Researcher: A methionine on a surface loop, between a glycine and a proline, marks this site on a bacterial protein-tyrosine-phosphatase. The binder is a 94-residue minibinder.

Target sequence: MNRILVLCEGNICRSPMAQALFAAALPQAQVRSAGLGALVGMPADDGAIRLMQDRGIDITPHRAQQVSRALCLEADMVLVMDADQKQRLEALYPQARGRVFKLGEYTGQDIPDPYRRGDTAFRDALARIEEGVAEWLRRIRKL

Starting binder: DEEIEELIEQVEALAEQMIKILKAPDKEGDKEYKLYKMEALIEIMKEALKVMEEIVEKSEDEDLKEEYEDNVFGYKIMIKKEEEDAEELKEEIQ

Computed backbone of the complex, before any changes:
């Protein structure tokens, strides 16, 4: 497992944080992120930037990008935030079926959108992201 | 090519305006100010969409065309989401 694509809606809140955590834990992997309805070119949300800074990770270089067929086909695994995003992605790019999983697949928890919902929502989303990343890392490293 | 470069510069300038709106501090508890920022953001997003659609129409570079087609698709989704959120906030104010 060497090429990971993490998706959320806007690619400014959830997926940049998940990308950063995976990239820090898997320095040999290619970890990217994108959005299903991205504000292309925008930086990560200030809330996400602050939370990653608290963990020693600088995501200020992040710029939102729209998901593409090429991004999906390049990835060995595509991680989404909930079942709705999984369904939408698979409808958009049927060739990605079988490679698309929820970030919370092994925690049983979807990752809610913290956009415009304040600091508590960002902390809650990050906590769920951290648990999902940890379970995926445990499985990736078992190999 | 020079015309396409000018259109790309326009998109970049609009993106800078969007960043300024997003970085402007909220006034806690001021829903009318929050709505004002959302409506300003929507307006600029719609302007950027129009310019990106022009890039798609006029570009002869197939890779660039595909890139901006994807960007247009994403912006249409996000504009719709922002409009729904703004309408929801309007109802809370009333």

How do they meet?

Modeller: Three binder helices face the target loop bearing Leu39, Val40 and that methionine, Met42, and reach Tyr115 and Arg116 on another loop. Every structure and outcome here is computed, with no experimental measurement behind it.

Researcher: Take I19E. Ile19, on the binder's first helix, rests against target Met42 and Pro43. What does glutamate do?

Modeller: Computed binding goes up sharply, making this the running best. Glu19 touches the same two residues, so the contacts leave the gain unexplained.

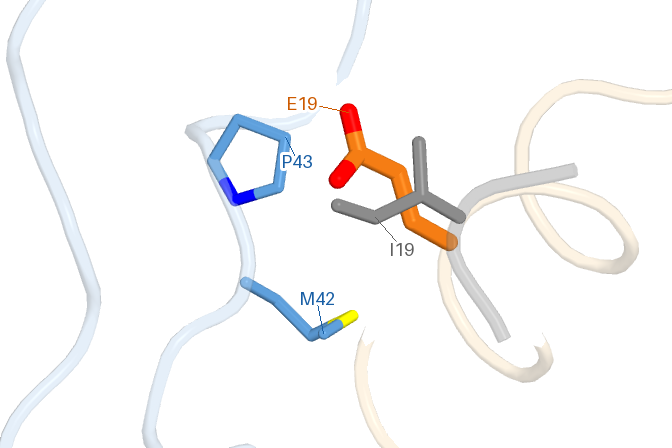
I19E beside target Met42 and Pro43, with the old side chain gray, the new one orange and target residues blue. In every panel, a dashed line is a polar contact in that particular model; some don't hold up in repeat predictions, and the text doesn't count them.

Researcher: Binder Met18 also lies against target Met42. What about M18A?

Modeller: It ranks worse and is dropped. Ala18 still reaches Met42, and binder Lys23 gains a salt bridge to target Asp46, but a methyl group probably covers too little of the methionine.

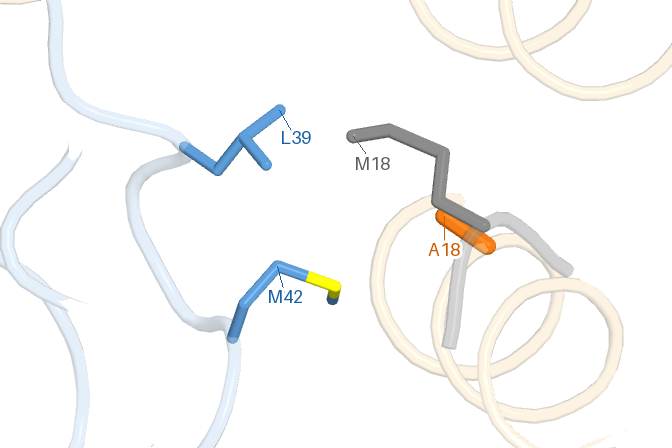
M18A with target Leu39 and Met42.

Researcher: On the binder's second helix, Met45 meets target Leu39. How does M45W fare?

Modeller: It is expected to be a much weaker binder. No reliable pose emerges, so I can only suggest that the rigid indole is too bulky for a space that suits flexible methionine.

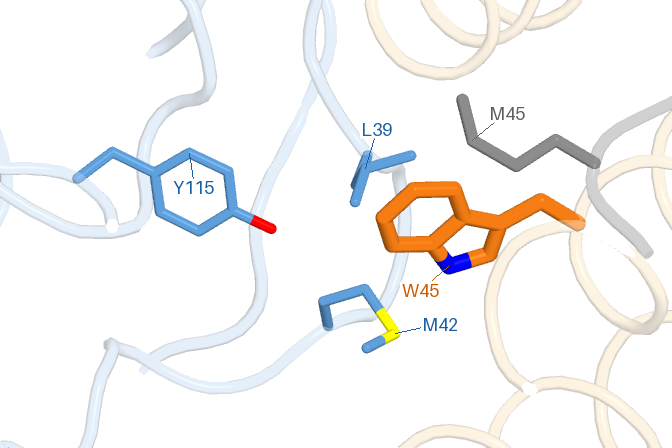
M45W with target Leu39, Met42 and Tyr115.

Researcher: Asp70, on the binder's third helix, only grazes target Gln66, Val67, Ser68 and Tyr93. And D70A?

Modeller: The predicted effect is strongly negative. Ala70 sits against Gln66, and binder Glu66 gains a salt bridge to target Arg69. The carboxylate may suit this polar patch, though such light contacts hardly account for the size of the loss.

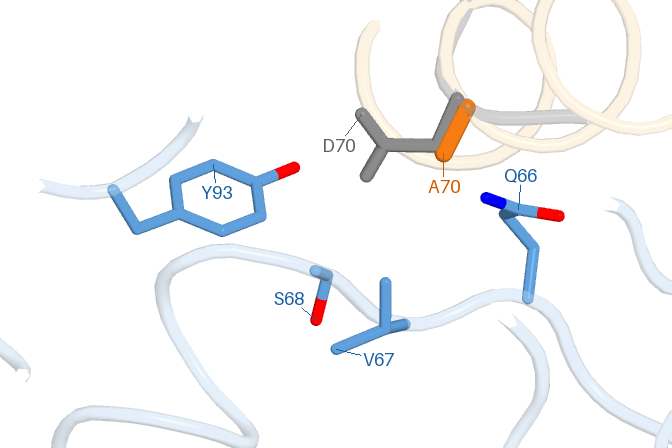
D70A with target Gln66, Val67, Ser68 and Tyr93.

Researcher: E19Q turns binder Glu19, against target Met42 and Pro43, into its amide. What happens?

Modeller: Computed binding goes down steeply. Gln19 keeps both contacts and has nearly the same shape, which suggests that the negative charge helps in this design.

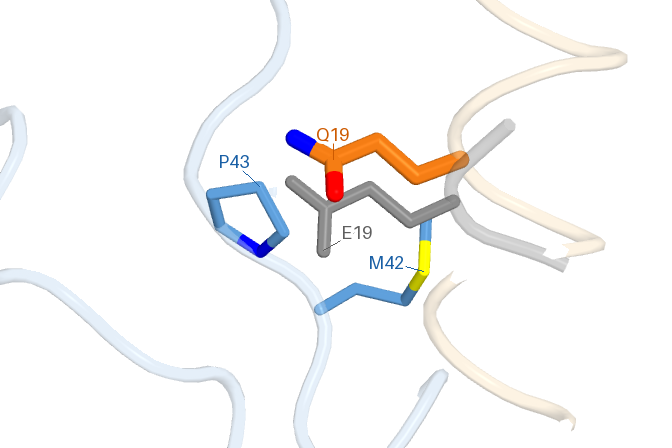
E19Q with target Met42 and Pro43.

Researcher: Binder Asn71, on the third helix, touches target Val40. What does N71Q give?

Modeller: The candidate ranks far lower. Gln71 still touches Val40, but binder Tyr75 stops packing against it, while binder Met78 picks up target Tyr115. The extra methylene may disturb the fit around the valine.

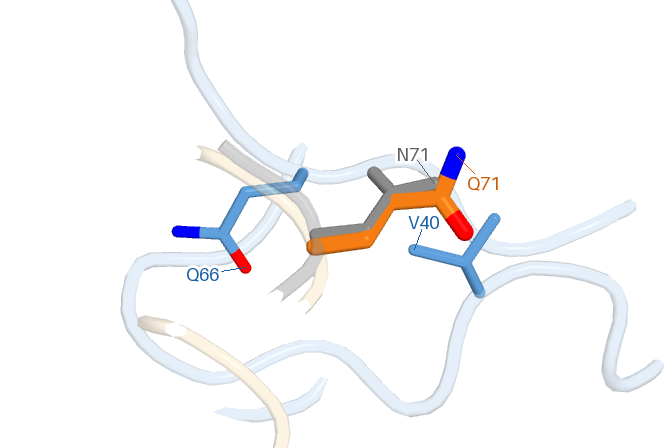
N71Q with target Val40 and Gln66.

Researcher: Further along that helix, Glu82 hydrogen-bonds to target Tyr115 and forms a salt bridge with Arg116. How about E82R?

Modeller: It ranks far worse, and its placement on the target is uncertain. Arginine would remove the hydrogen-bond acceptor and set a positive charge against Arg116, which is the likely cause.

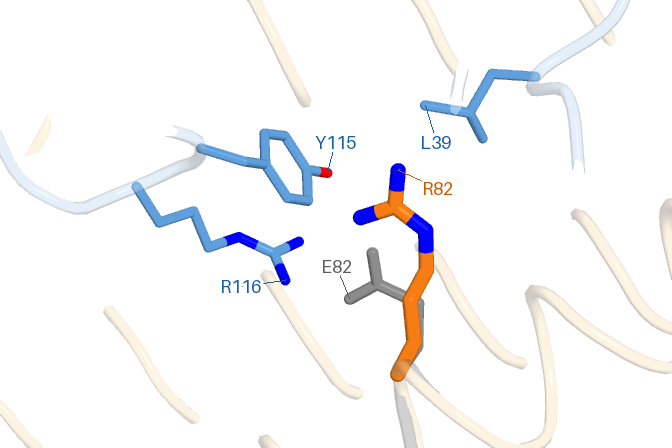
E82R laid onto the earlier design's pose, with target Leu39, Tyr115 and Arg116.

Researcher: E19K reverses the charge of binder Glu19, beside target Met42 and Pro43. The result?

Modeller: A much weaker binder is expected. Lys19 keeps Met42, loses Pro43 and comes close to target Arg63. Repulsion there plausibly outweighs a new salt bridge from binder Lys81 to target Asp113. That nearby arginine might also be why glutamate does well.

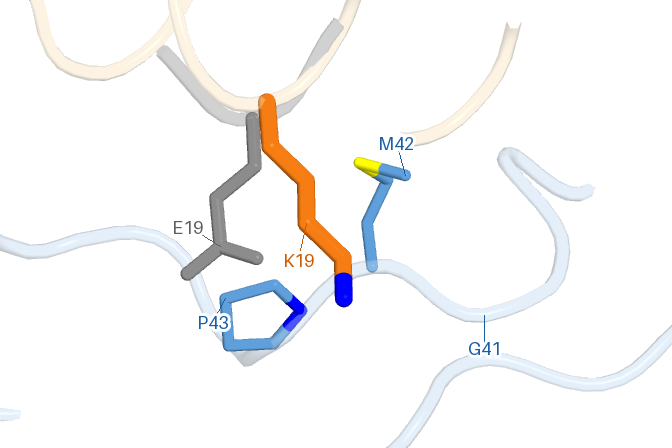
E19K with target Gly41, Met42 and Pro43.

Researcher: Binder Phe73, on the third helix, leans on target Leu92. What follows from F73Q?

Modeller: Computed binding goes down. Gln73 finds no lasting partner, although the Lys81 bridge to target Asp113 appears again. An amide is probably a poor substitute for a nonpolar ring against leucine. The running best still carries only I19E.

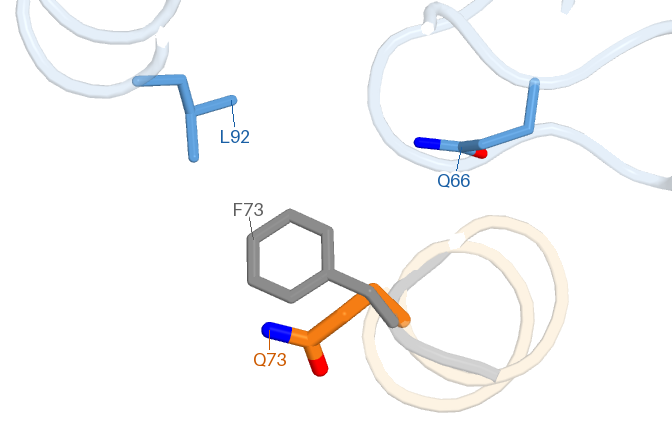
F73Q with target Gln66 and Leu92.

Researcher: Met38, on the binder's second helix, lies against target Arg116. And M38I?

Modeller: It ranks better and becomes the running best. Ile38 keeps the same partner. A compact, branched side chain may sit more steadily against the arginine, but no new contact confirms that.

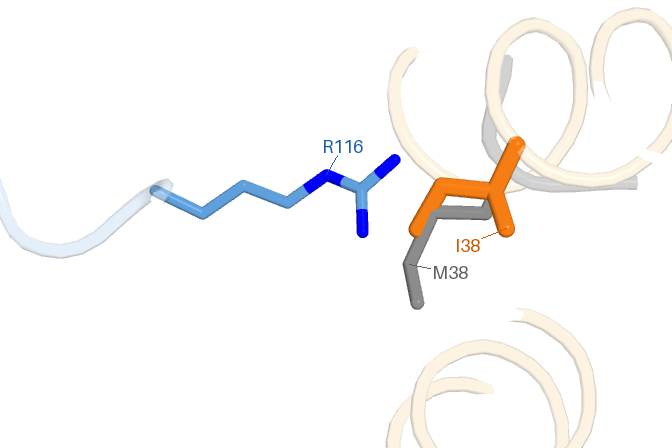
M38I with target Arg116.

Researcher: Ala15, on the binder's first helix, just brushes target Met42. What does A15Y do?

Modeller: The predicted effect is positive, and the change is carried forward. Tyr15 spreads over target Val40, Gly41 and Met42, while binder Glu19 gives up Met42. Binder Tyr75 gains contact with target Leu39 and a hydrogen bond to the Val40 backbone, and binder Lys23 settles against target Asp46. The ring probably covers loop surface that alanine leaves bare, helped by glycine having no side chain in the way.

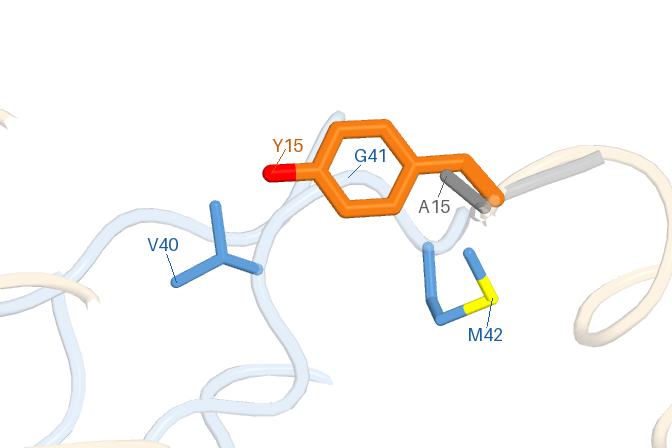
A15Y with target Val40, Gly41 and Met42.

Researcher: Leu89, on the binder's third helix, has no consistent target contact. How does L89V compare?

Modeller: It ranks about the same, so leucine stays. Val89 makes no lasting contact either, which probably explains the tolerance. Binder Lys23 no longer packs against target Asp46, at no evident cost.

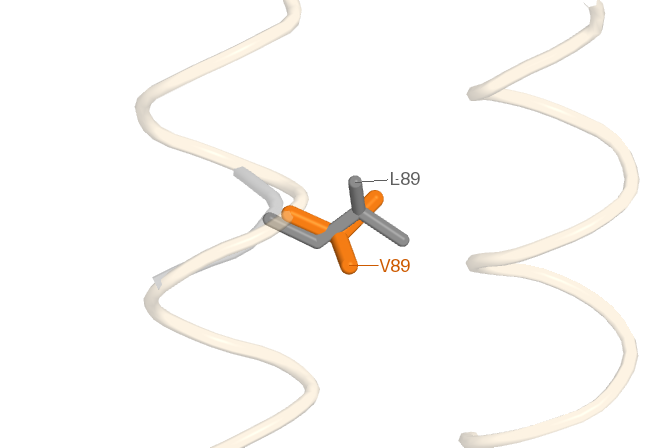
L89V, with no target residue close enough to draw.

Researcher: N71E puts an acid in place of binder Asn71, against target Val40. What is the prediction?

Modeller: It ranks lower. Glu71 still touches Val40. Binder Glu19 regains target Met42, and Lys23 loses its packing on target Asp46. Glutamine and glutamate are both longer than asparagine, so length may be their shared problem.

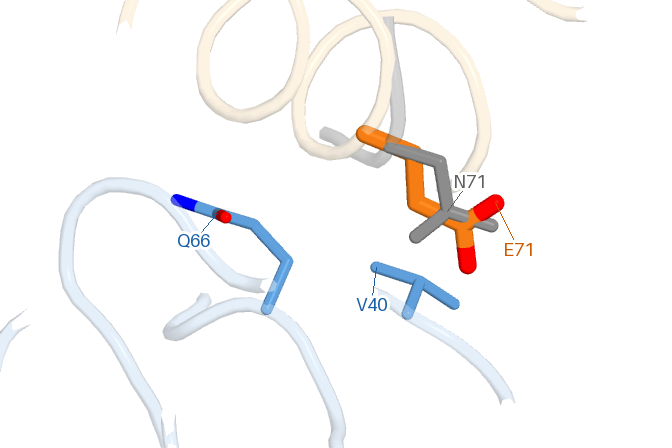
N71E with target Val40 and Gln66.

Researcher: Binder Glu19 now touches only target Pro43. What if E19I restores the starting residue?

Modeller: Computed binding is essentially unchanged, and glutamate stays. Ile19 touches both Met42 and Pro43. Glutamate's large advantage therefore seems to depend on the rest of the binder. Perhaps Tyr15 now secures this loop, but Ile38 is also new since the first comparison, so the cause is unsettled.

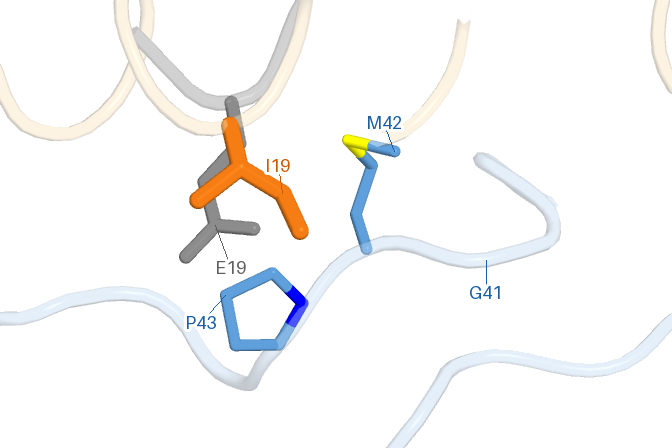
E19I with target Gly41, Met42 and Pro43.

Researcher: Glu12, on the binder's first helix, makes no regular contact with the target. And E12K?

Modeller: The predicted effect is neutral, and it is not kept. Lys12 also stays clear of the target, probably too far away for its charge to matter. Binder Lys23 again loses its packing on target Asp46.

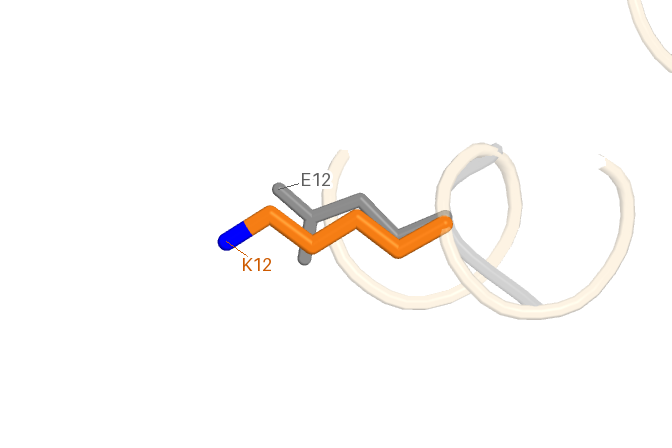
E12K, with no target residue near enough to show.

Researcher: I38V shortens binder Ile38, which rests on target Arg116. How does that rank?

Modeller: About level, so isoleucine remains. Val38 only skims Arg116, and the same Lys23 contact lapses. Branching may matter more here than close contact with the arginine.

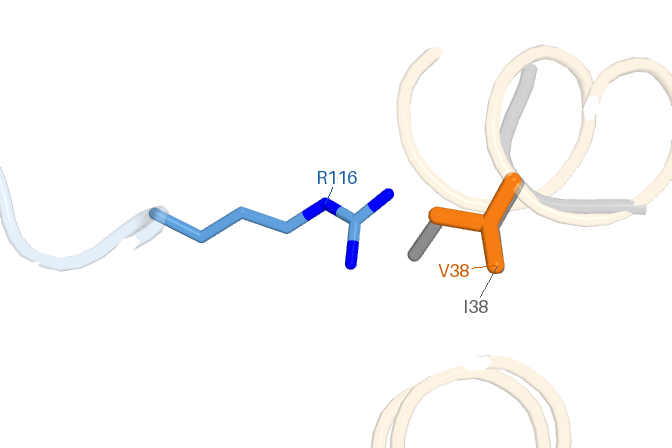
I38V with target Arg116.

Researcher: Ile77, on the binder's third helix, lies over target Gly37. What about I77N?

Modeller: Computed binding holds steady, and the running best stands. Asn77 hydrogen-bonds to the backbone of target Leu36, while the Lys23 packing is again absent. The polar bond may roughly repay the lost nonpolar contact.

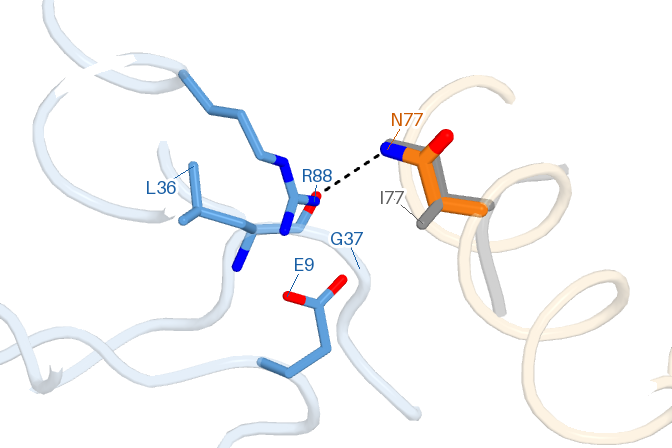
I77N with target Glu9, Leu36, Gly37 and Arg88.

Researcher: Leu22, on the binder's first helix, touches target Met42. What does L22F bring?

Modeller: It ranks much the same and is not adopted. Phe22 reaches target Ile12, Pro43 and Asp45 instead. Binder Glu19 gains Met42 and a salt bridge to target Arg63, but Tyr15 loses Met42 and Lys23 its packing on Asp46. The gains and losses appear to cancel.

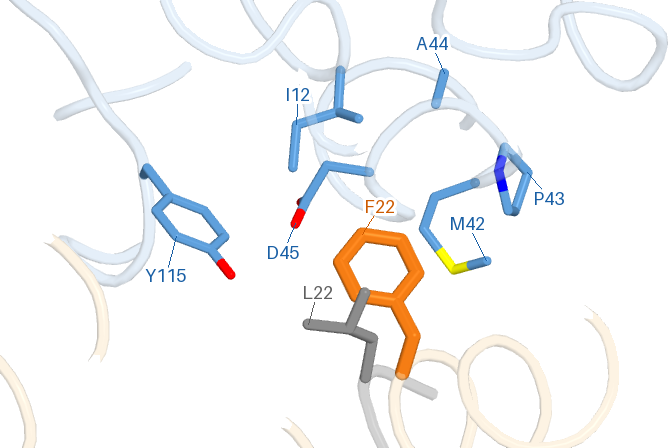
L22F with target Ile12, Met42, Pro43, Ala44, Asp45 and Tyr115.

Researcher: Which design is best overall?

Modeller: The one carrying A15Y, I19E and M38I. It ranks far better than the start, and its interface is predicted with confidence.

Final binder: DEEIEELIEQVEALYEQMEKILKAPDKEGDKEYKLYKIEALIEIMKEALKVMEEIVEKSEDEDLKEEYEDNVFGYKIMIKKEEEDAEELKEEIQ

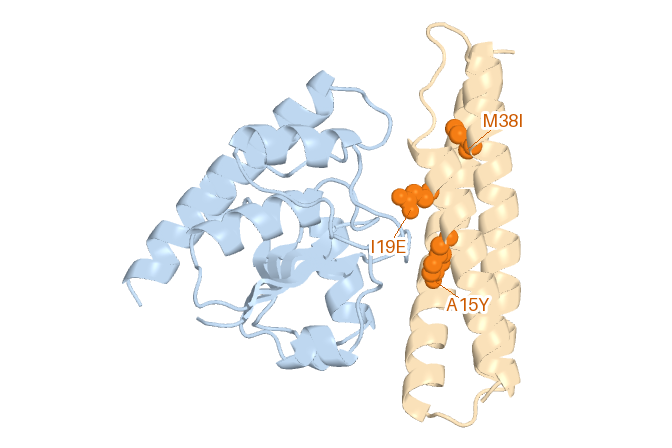
The final complex, with the target pale blue, the binder pale orange and side chains that differ from the start as orange spheres.

Researcher: So what does this target want from a binder?

Modeller: The predictions favor nonpolar cover over its Leu39 to Met42 loop. On the binder, that means tyrosine at 15, methionine at 18 rather than alanine, and methionine at 45 rather than tryptophan. Leu22, Tyr75 and Met78 complete the cover, with Tyr75 also bonding to the backbone of target Val40. Binder Phe73 supplies a nonpolar partner for target Leu92.

Around target Arg116, they favor acids and a branched neighbor: binder Glu82, which also bonds to target Tyr115, and isoleucine or valine at 38. Binder Asp85 adds another salt bridge to Arg116, and Lys23 makes one to target Asp46, though neither position is varied. The short polar binder residues Asp70 and Asn71 are preferred beside target Gln66 and Val40.

Binder position 19 takes glutamate or, in the final setting, isoleucine, while 12, 22, 77 and 89 tolerate the changes tried. The predictions argue against a positive charge at 19 or 82, glutamine at 19 or 73, alanine at 70 and a longer side chain at 71.